Scientist: The target is a DUF2202 domain-containing protein from unclassified Sulfurovum.

Target sequence: MSINTNPGDVLTEDQKDMLFFIYEGEKVARDVYITLGKIHKDEYTFAMMQFAEQRDIDCARDLCDTYGVETSHINESTVGKFKSTVLQTLYDACTEKGTRSLHDALEVGKYIEATDIEDLEQASVSMPSDVVHVYENMKQRNLRHLRAFQLALSKAA

Starting minibinder: GFNYKVDSLKDAIEKLIDIVEEYLSKVEENGGPTLEDEKIYYFKVFMVLELMADDNEEFADYVVEKIEDAEEVLKYLKEKLAE

Co-folded model of the target and the binder:
């Protein structure tokens, strides 16, 4: 199977599905942080992460647009709704756990950021260089976000 | 005031210096750090770094690595500004 690695080339259906999965995954992160930020109002980290994840959603959507991957059937204004059943399950489990306590909410934040880093690394393996560049930038921001959650946990004791 | 945009590395450095100096001033005034002031300091630093262009990774990584030592961060920022 030929791997498409040139910017602007037509992607395979598997590559297109991956772009969409990453896009919807960034919405999961934002939506979890919105939900938990409303519950844990004194924890500034969730407000920062909502802003940060909107940037990631925008980047992922722009890649989808570039490669003809439809995203308009996702209502980004609706919190907590996803087409992927895996991502819907992730959102539901993360918000349930994060509602229990601030500690659990911050642990959820760490988990989401670490999982997104792993997903971005895996998704980058077979993508054109423009996609890889955007995913690498997102990964680097997520490493700082992970550290922010670690610091917040260290102060929550 | 939180800044909605960072125009350059120099702009980021200047904003971060203001943030760190404000925090250190509060630490001196209070006779030590408070949890609330520390959380606000972390929040503001991470927000400036989030607004930066993605091509300053080494700078951002050092600031994050040293964030718990605000005096070291301030020293580093002033050295970088002088470059």
């Amino acid at each position: 199977m030929s791997i498409n690695t040139n910017p602007g080339d037509v992607l395979t259906e598997d590559q297109k599905d991956m772009l969409f999965f990453i896009y919807e995954g960034e919405k999961v992160a934002r939506d979890v942080y919105i939900t938990l930020g409303k519950i844990h109002k004194d924890e500034y980290t969730f407000a920062m992460m909502q802003f940060a994840e909107q940037r990631d959603i925008d980047c992922a959507r722009d890649l989808c647009d570039t490669y003809g991957v439809e995203t308009s059937h996702i209502n980004e204004s609706t919190v907590g709704k996803f087409k992927s059943t895996v991502l819907q399950t992730l959102y539901d489990a993360c918000t349930e756990k994060g509602t229990r306590s601030l500690h659990d909410a911050l642990e959820v934040g760490k988990y989401i950021e670490a999982t997104d880093i792993e997903d971005l690394e895996q998704a980058s393996v077979s993508m054109p260089s423009d996609v890889v560049h955007v995913y690498e930038n997102m990964k680097q921001r997520n490493l700082r976000h992970l550290r922010a959650f670690q610091l917040a946990l260290s102060k929550a004791a | 005031g939180f800044n909605y945009k960072v125009d350059s590395l120099k702009d980021a450095i200047e904003k971060l210096i203001d943030i760190v100096e404000e925090y250190l001033s509060k630490v001196e005034e209070n006779g030590g750090p408070t949890l609330e002031d520390e959380k606000i300091y972390y929040f503001k630093v991470f927000m400036v770094l989030e607004l930066m262009a993605d091509d300053n990774e080494e700078f951002a990584d050092y600031v994050v690595e040293k964030i718990e030592d605000a005096e070291e961060v301030l020293k580093y920022l002033k050295e970088k500004l002088a470059e």

The structures and outcomes discussed here are a model's predictions, plausible but untested by experiment.

What does E38K/L51Y do to the binder in the first round?

Colleague: It ranks far worse, so the starting design remains the baseline. Binder E38 forms a salt bridge with target K155, which a lysine cannot keep and may repel. Binder L51 rests against target F51, whereas tyrosine only grazes target R55. Binder L35, E36 and Y42 lose contacts too. Either substitution could be responsible.

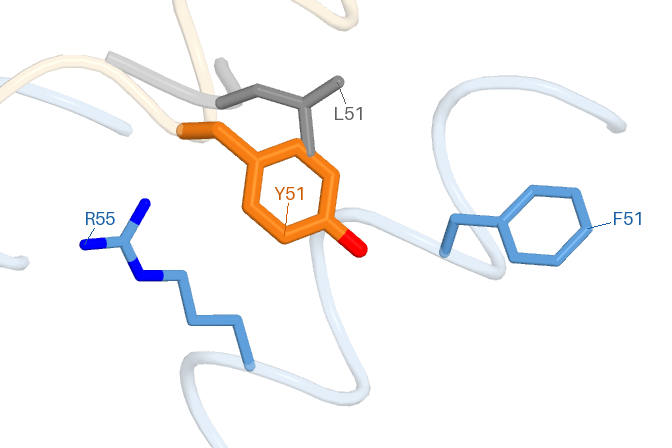
Binder L51Y near target F51 and R55, with the old side chain gray, the new one orange and target residues blue. Here and below, any dashes link polar atoms that lie close in one sampled model; a bond that most other predictions lack is treated as absent in the text.

Scientist: What about F43Y?

Colleague: It scores about level with the baseline and is not kept. Both rings lie against target Y44 and M48, and the added hydroxyl finds no new partner.

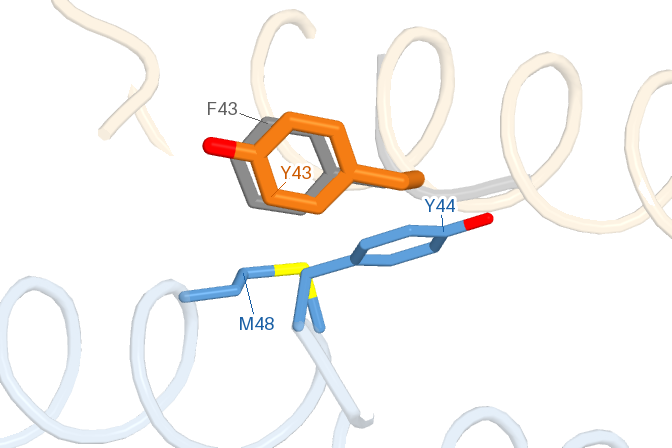
Binder F43Y beside target Y44 and M48.

Scientist: And Y42E?

Colleague: That ranks better and becomes the baseline. The tyrosine leans on target K155, while glutamate forms a salt bridge with it, so pairing with the lysine's charge seems more useful than covering its side chain. Binder E50 also gains packing against target H145.

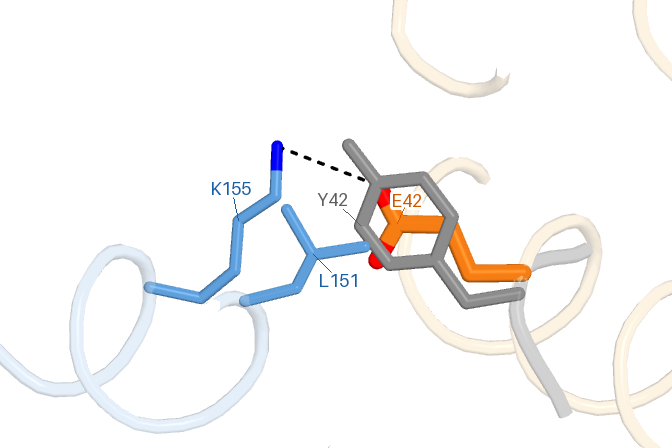
Binder Y42E with target L151 and K155.

Scientist: How does M52I fare?

Colleague: It scores far below the baseline and is dropped. This binder loop methionine only brushes target R55, and isoleucine makes no lasting contact. Elsewhere, binder E38 loses its salt bridge to target K155 and binder D54 leaves target N137, though binder D61 gains a bridge to target R144. So small a local change hardly explains the loss, but the loop may be sitting differently.

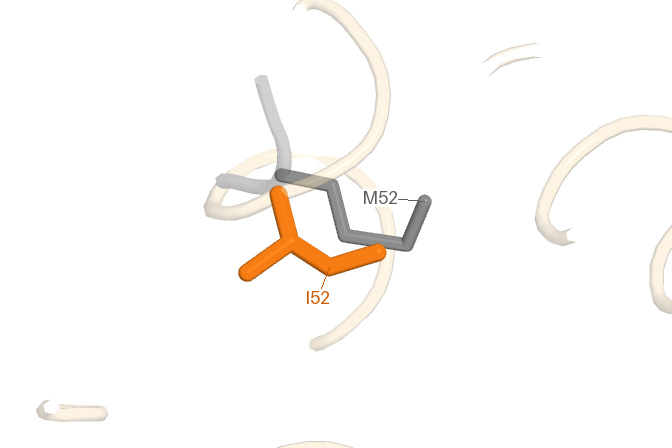
Binder M52I, with no target residue near enough to draw.

Scientist: What happens with E36W/E50W?

Colleague: The design is far less likely to bind, by the model, and is discarded. Beforehand, binder E36 hydrogen-bonds to target Y44. Binder E50 nestles against target F51, A52 and H145, hydrogen-bonds to that histidine, and makes a backbone hydrogen bond with target R55. With the tryptophans, the model cannot place the binder reliably. Excess bulk and lost polar bonds are plausible causes, but the two substitutions cannot be separated.

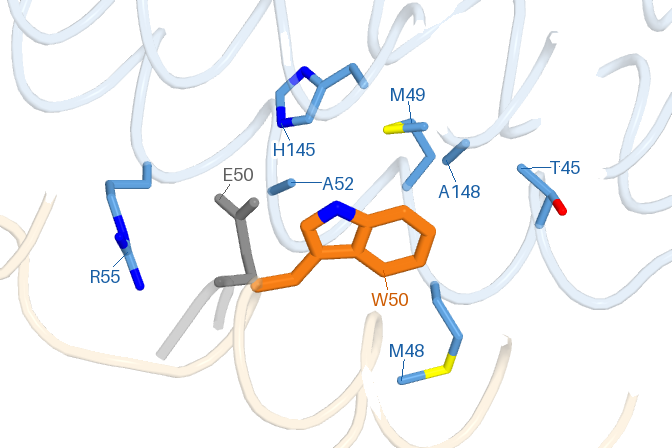
Binder E50W among target residues including M48, A52, R55 and H145.

Scientist: And M52D?

Colleague: It ranks worse, so methionine stays. Aspartate has no stable contact with the target, even with target R55 nearby as a possible charge partner. Since both a hydrophobic and an acidic replacement lose ground, I suspect the long, flexible methionine helps shape the binder's loop.

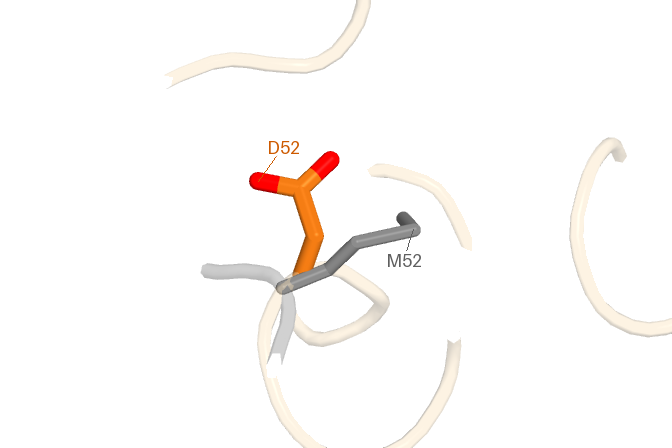
Binder M52D, with no target residue within drawing range.

Scientist: What comes of L35D/E68R?

Colleague: The pair scores below the baseline and is set aside. Binder L35 lies against target K155, which aspartate scarcely reaches. At binder position 68, arginine keeps the glutamate's packing on target L151 and adds hydrogen bonds to that residue's backbone and to target S154, but it brings a positive charge close to target K155. Repulsion or lost packing may outweigh the new bonds.

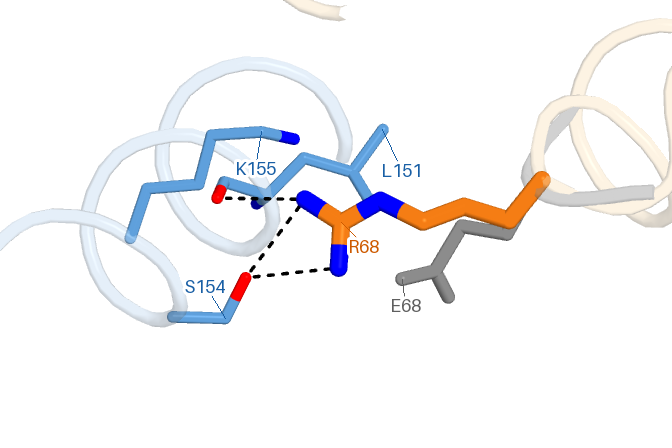
Binder E68R near target L151, S154 and K155.

Scientist: How about E50D?

Colleague: By the model, it is less likely to bind, so glutamate is retained. Aspartate preserves the contacts with target H145 and the backbone hydrogen bond with target R55, but no longer packs against target F51 and A52. Binder L51 loses touch with target F51 as well. The charge is unchanged, so glutamate's extra methylene appears to matter for the fit.

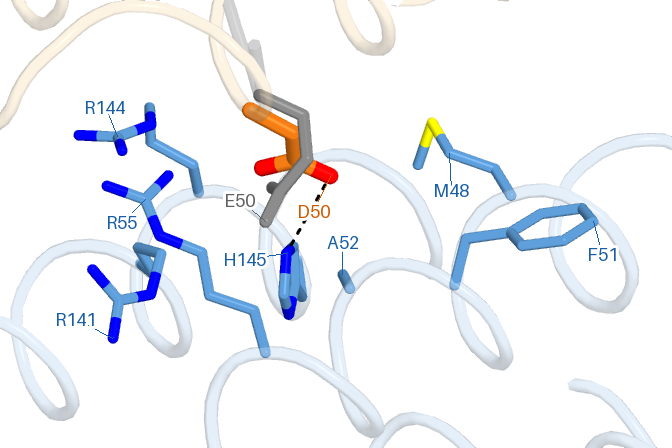
Binder E50D among target residues including F51, A52, R55 and H145.

Scientist: What does F43Y/E57N give?

Colleague: It scores above the baseline, and both substitutions are carried forward. Binder residue 43 still lies on target Y44 and M48. At binder position 57, asparagine keeps the packing against target Q140 and replaces a salt bridge to target R144 with a hydrogen bond, while binder D61 picks up a bridge to that arginine. F43Y made little difference on the earlier baseline, which points tentatively to E57N.

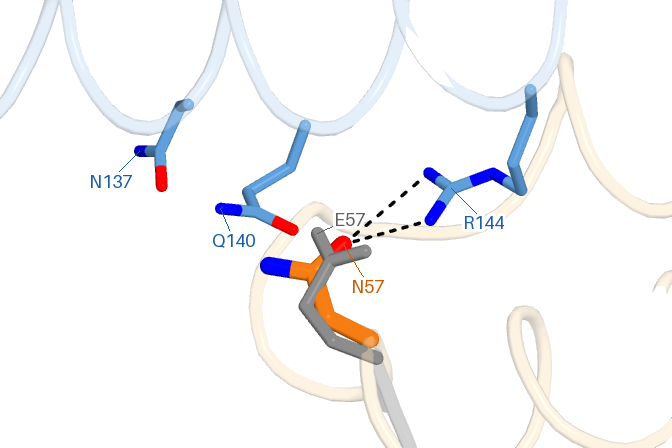
Binder E57N with target N137, Q140 and R144.

Scientist: And Y43N?

Colleague: The ranking hardly moves, and tyrosine stays. Asparagine only skims target Y44, T45 and M48, giving up the ring's close packing, while binder E42 gains packing on target K155. The ring seems less important than its contacts suggest.

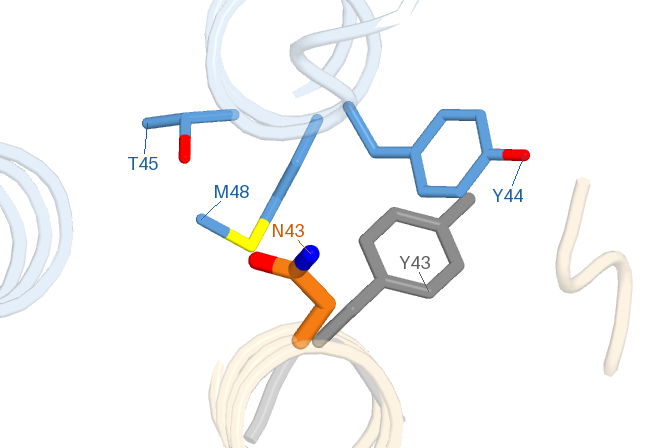
Binder Y43N near target Y44, T45 and M48.

Scientist: What about D61N?

Colleague: This design is more likely to bind, by the model, and takes over as the baseline. The aspartate's salt bridge to target R144 gives way to hydrogen bonds with both target Q140 and R144. Binder N57 also gains a hydrogen bond to target N137. An amide can both donate and accept hydrogen bonds, which probably suits this mixed polar patch.

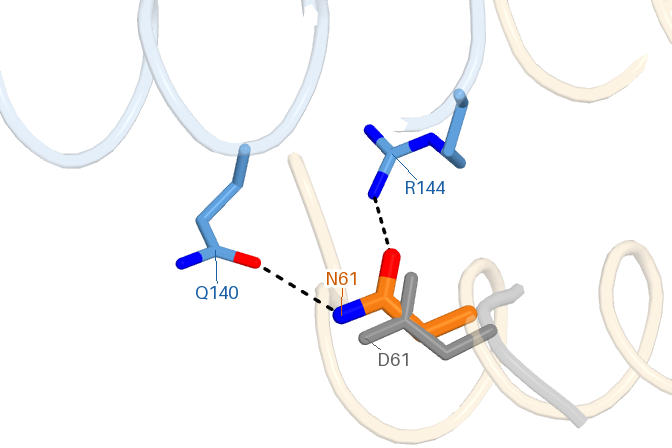
Binder D61N with target Q140 and R144.

Scientist: How does F46M/A53V do?

Colleague: It ranks far worse and is left behind. Binder F46 spans target M48, A148 and L151, while methionine reaches only the first two. At binder position 53, alanine and valine alike just graze target R55. New polar contacts from binder E38 and D55 do not make up the difference. Lost hydrophobic coverage could be the cause, but so could a branched valine in the loop.

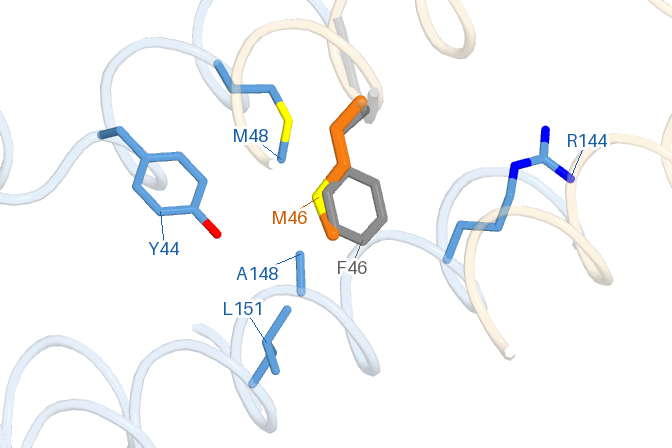
Binder F46M among target residues including M48, A148 and L151.

Scientist: And Y43F?

Colleague: It scores about the same, so the baseline keeps tyrosine. Phenylalanine covers the same target residues, Y44 and M48. Because undoing F43Y changes so little, E57N probably accounts for the gain when the two came together.

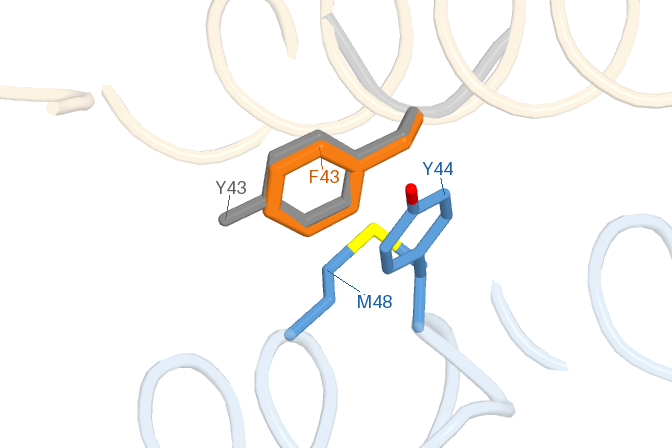
Binder Y43F beside target Y44 and M48.

Scientist: What does L35E do?

Colleague: By the model, binding is about as likely as before, and leucine stays. Glutamate lies along target K155 just as leucine does, without forming a salt bridge. An acid near this lysine is apparently no advantage by itself.

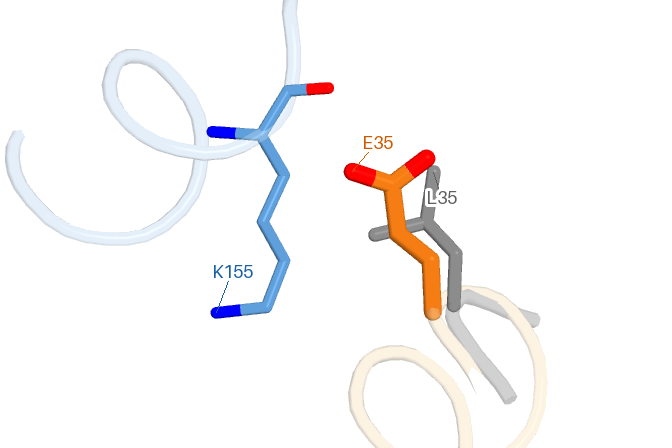
Binder L35E beside target K155.

Scientist: What about E38P/N57D?

Colleague: That scores far below the baseline and is dropped. Beforehand, binder E38 rests on target K155, and binder N57 lies against target Q140 and hydrogen-bonds to target N137 and R144. The variant has no dependable binding pose. Proline may disrupt the binder's second helix, and aspartate lacks asparagine's hydrogen-bond donor, but neither effect is isolated.

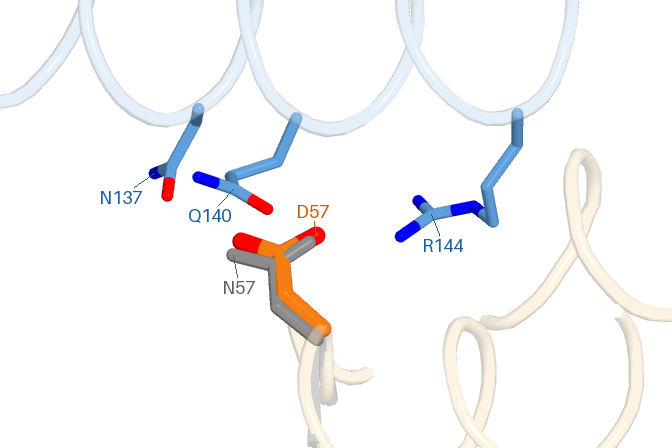
Binder N57D, overlaid on the earlier design's pose, with target N137, Q140 and R144.

Scientist: And M47F?

Colleague: It ranks about even and is not adopted. Phenylalanine keeps the methionine's contact with target M48 and extends to target F51, while binder F46 gains contact with target R147. The extra packing brings no evident benefit.

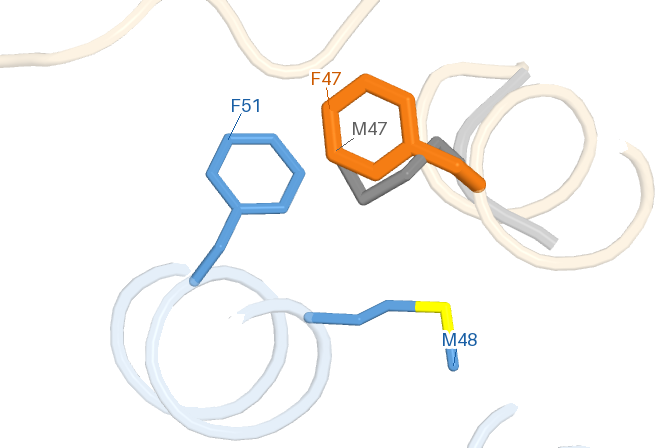
Binder M47F with target M48 and F51.

Scientist: Which design comes out best overall?

Colleague: The one carrying Y42E/F43Y/E57N/D61N. It ranks far better than the start, and its interface is predicted with confidence.

Final sequence: GFNYKVDSLKDAIEKLIDIVEEYLSKVEENGGPTLEDEKIYEYKVFMVLELMADDNNEFANYVVEKIEDAEEVLKYLKEKLAE

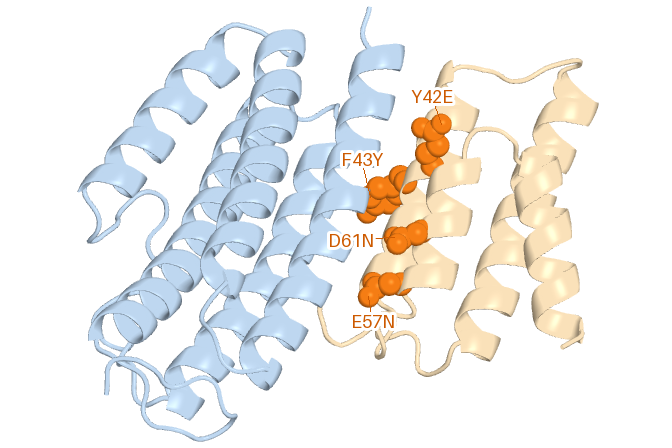
The whole final complex, with the target pale blue, the binder pale orange and side chains that differ from the start as orange spheres.

Scientist: So what does this target want from a binder?

Colleague: The predictions favor a hydrophobic patch with well-fitted polar residues around it. On the binder's second helix, F46 covers target M48, A148 and L151, with binder I40, M47 and L51 against target Y44, M48 and F51, respectively. Binder position 50 prefers glutamate to aspartate, reaching target F51 and A52 while hydrogen-bonding to target H145. Target K155 is best served by glutamate at binder position 42.

On the binder's third helix, asparagines at 57 and 61 are favored over the original acids, forming hydrogen bonds across target N137, Q140 and R144. Acids still have a place, with binder D55 bridging to target R55 and R141, and binder E68 to target R147. There is some freedom too: binder position 43 takes phenylalanine, tyrosine or asparagine, 35 takes leucine or glutamate, and 47 takes methionine or phenylalanine.

The predictions argue against shortening binder E50 or replacing binder M52 with isoleucine or aspartate. Less certainly, since these come from paired substitutions, they discourage positive charges near target K155, proline in the second helix, tryptophans at binder positions 36 and 50, and giving up binder F46 or L51.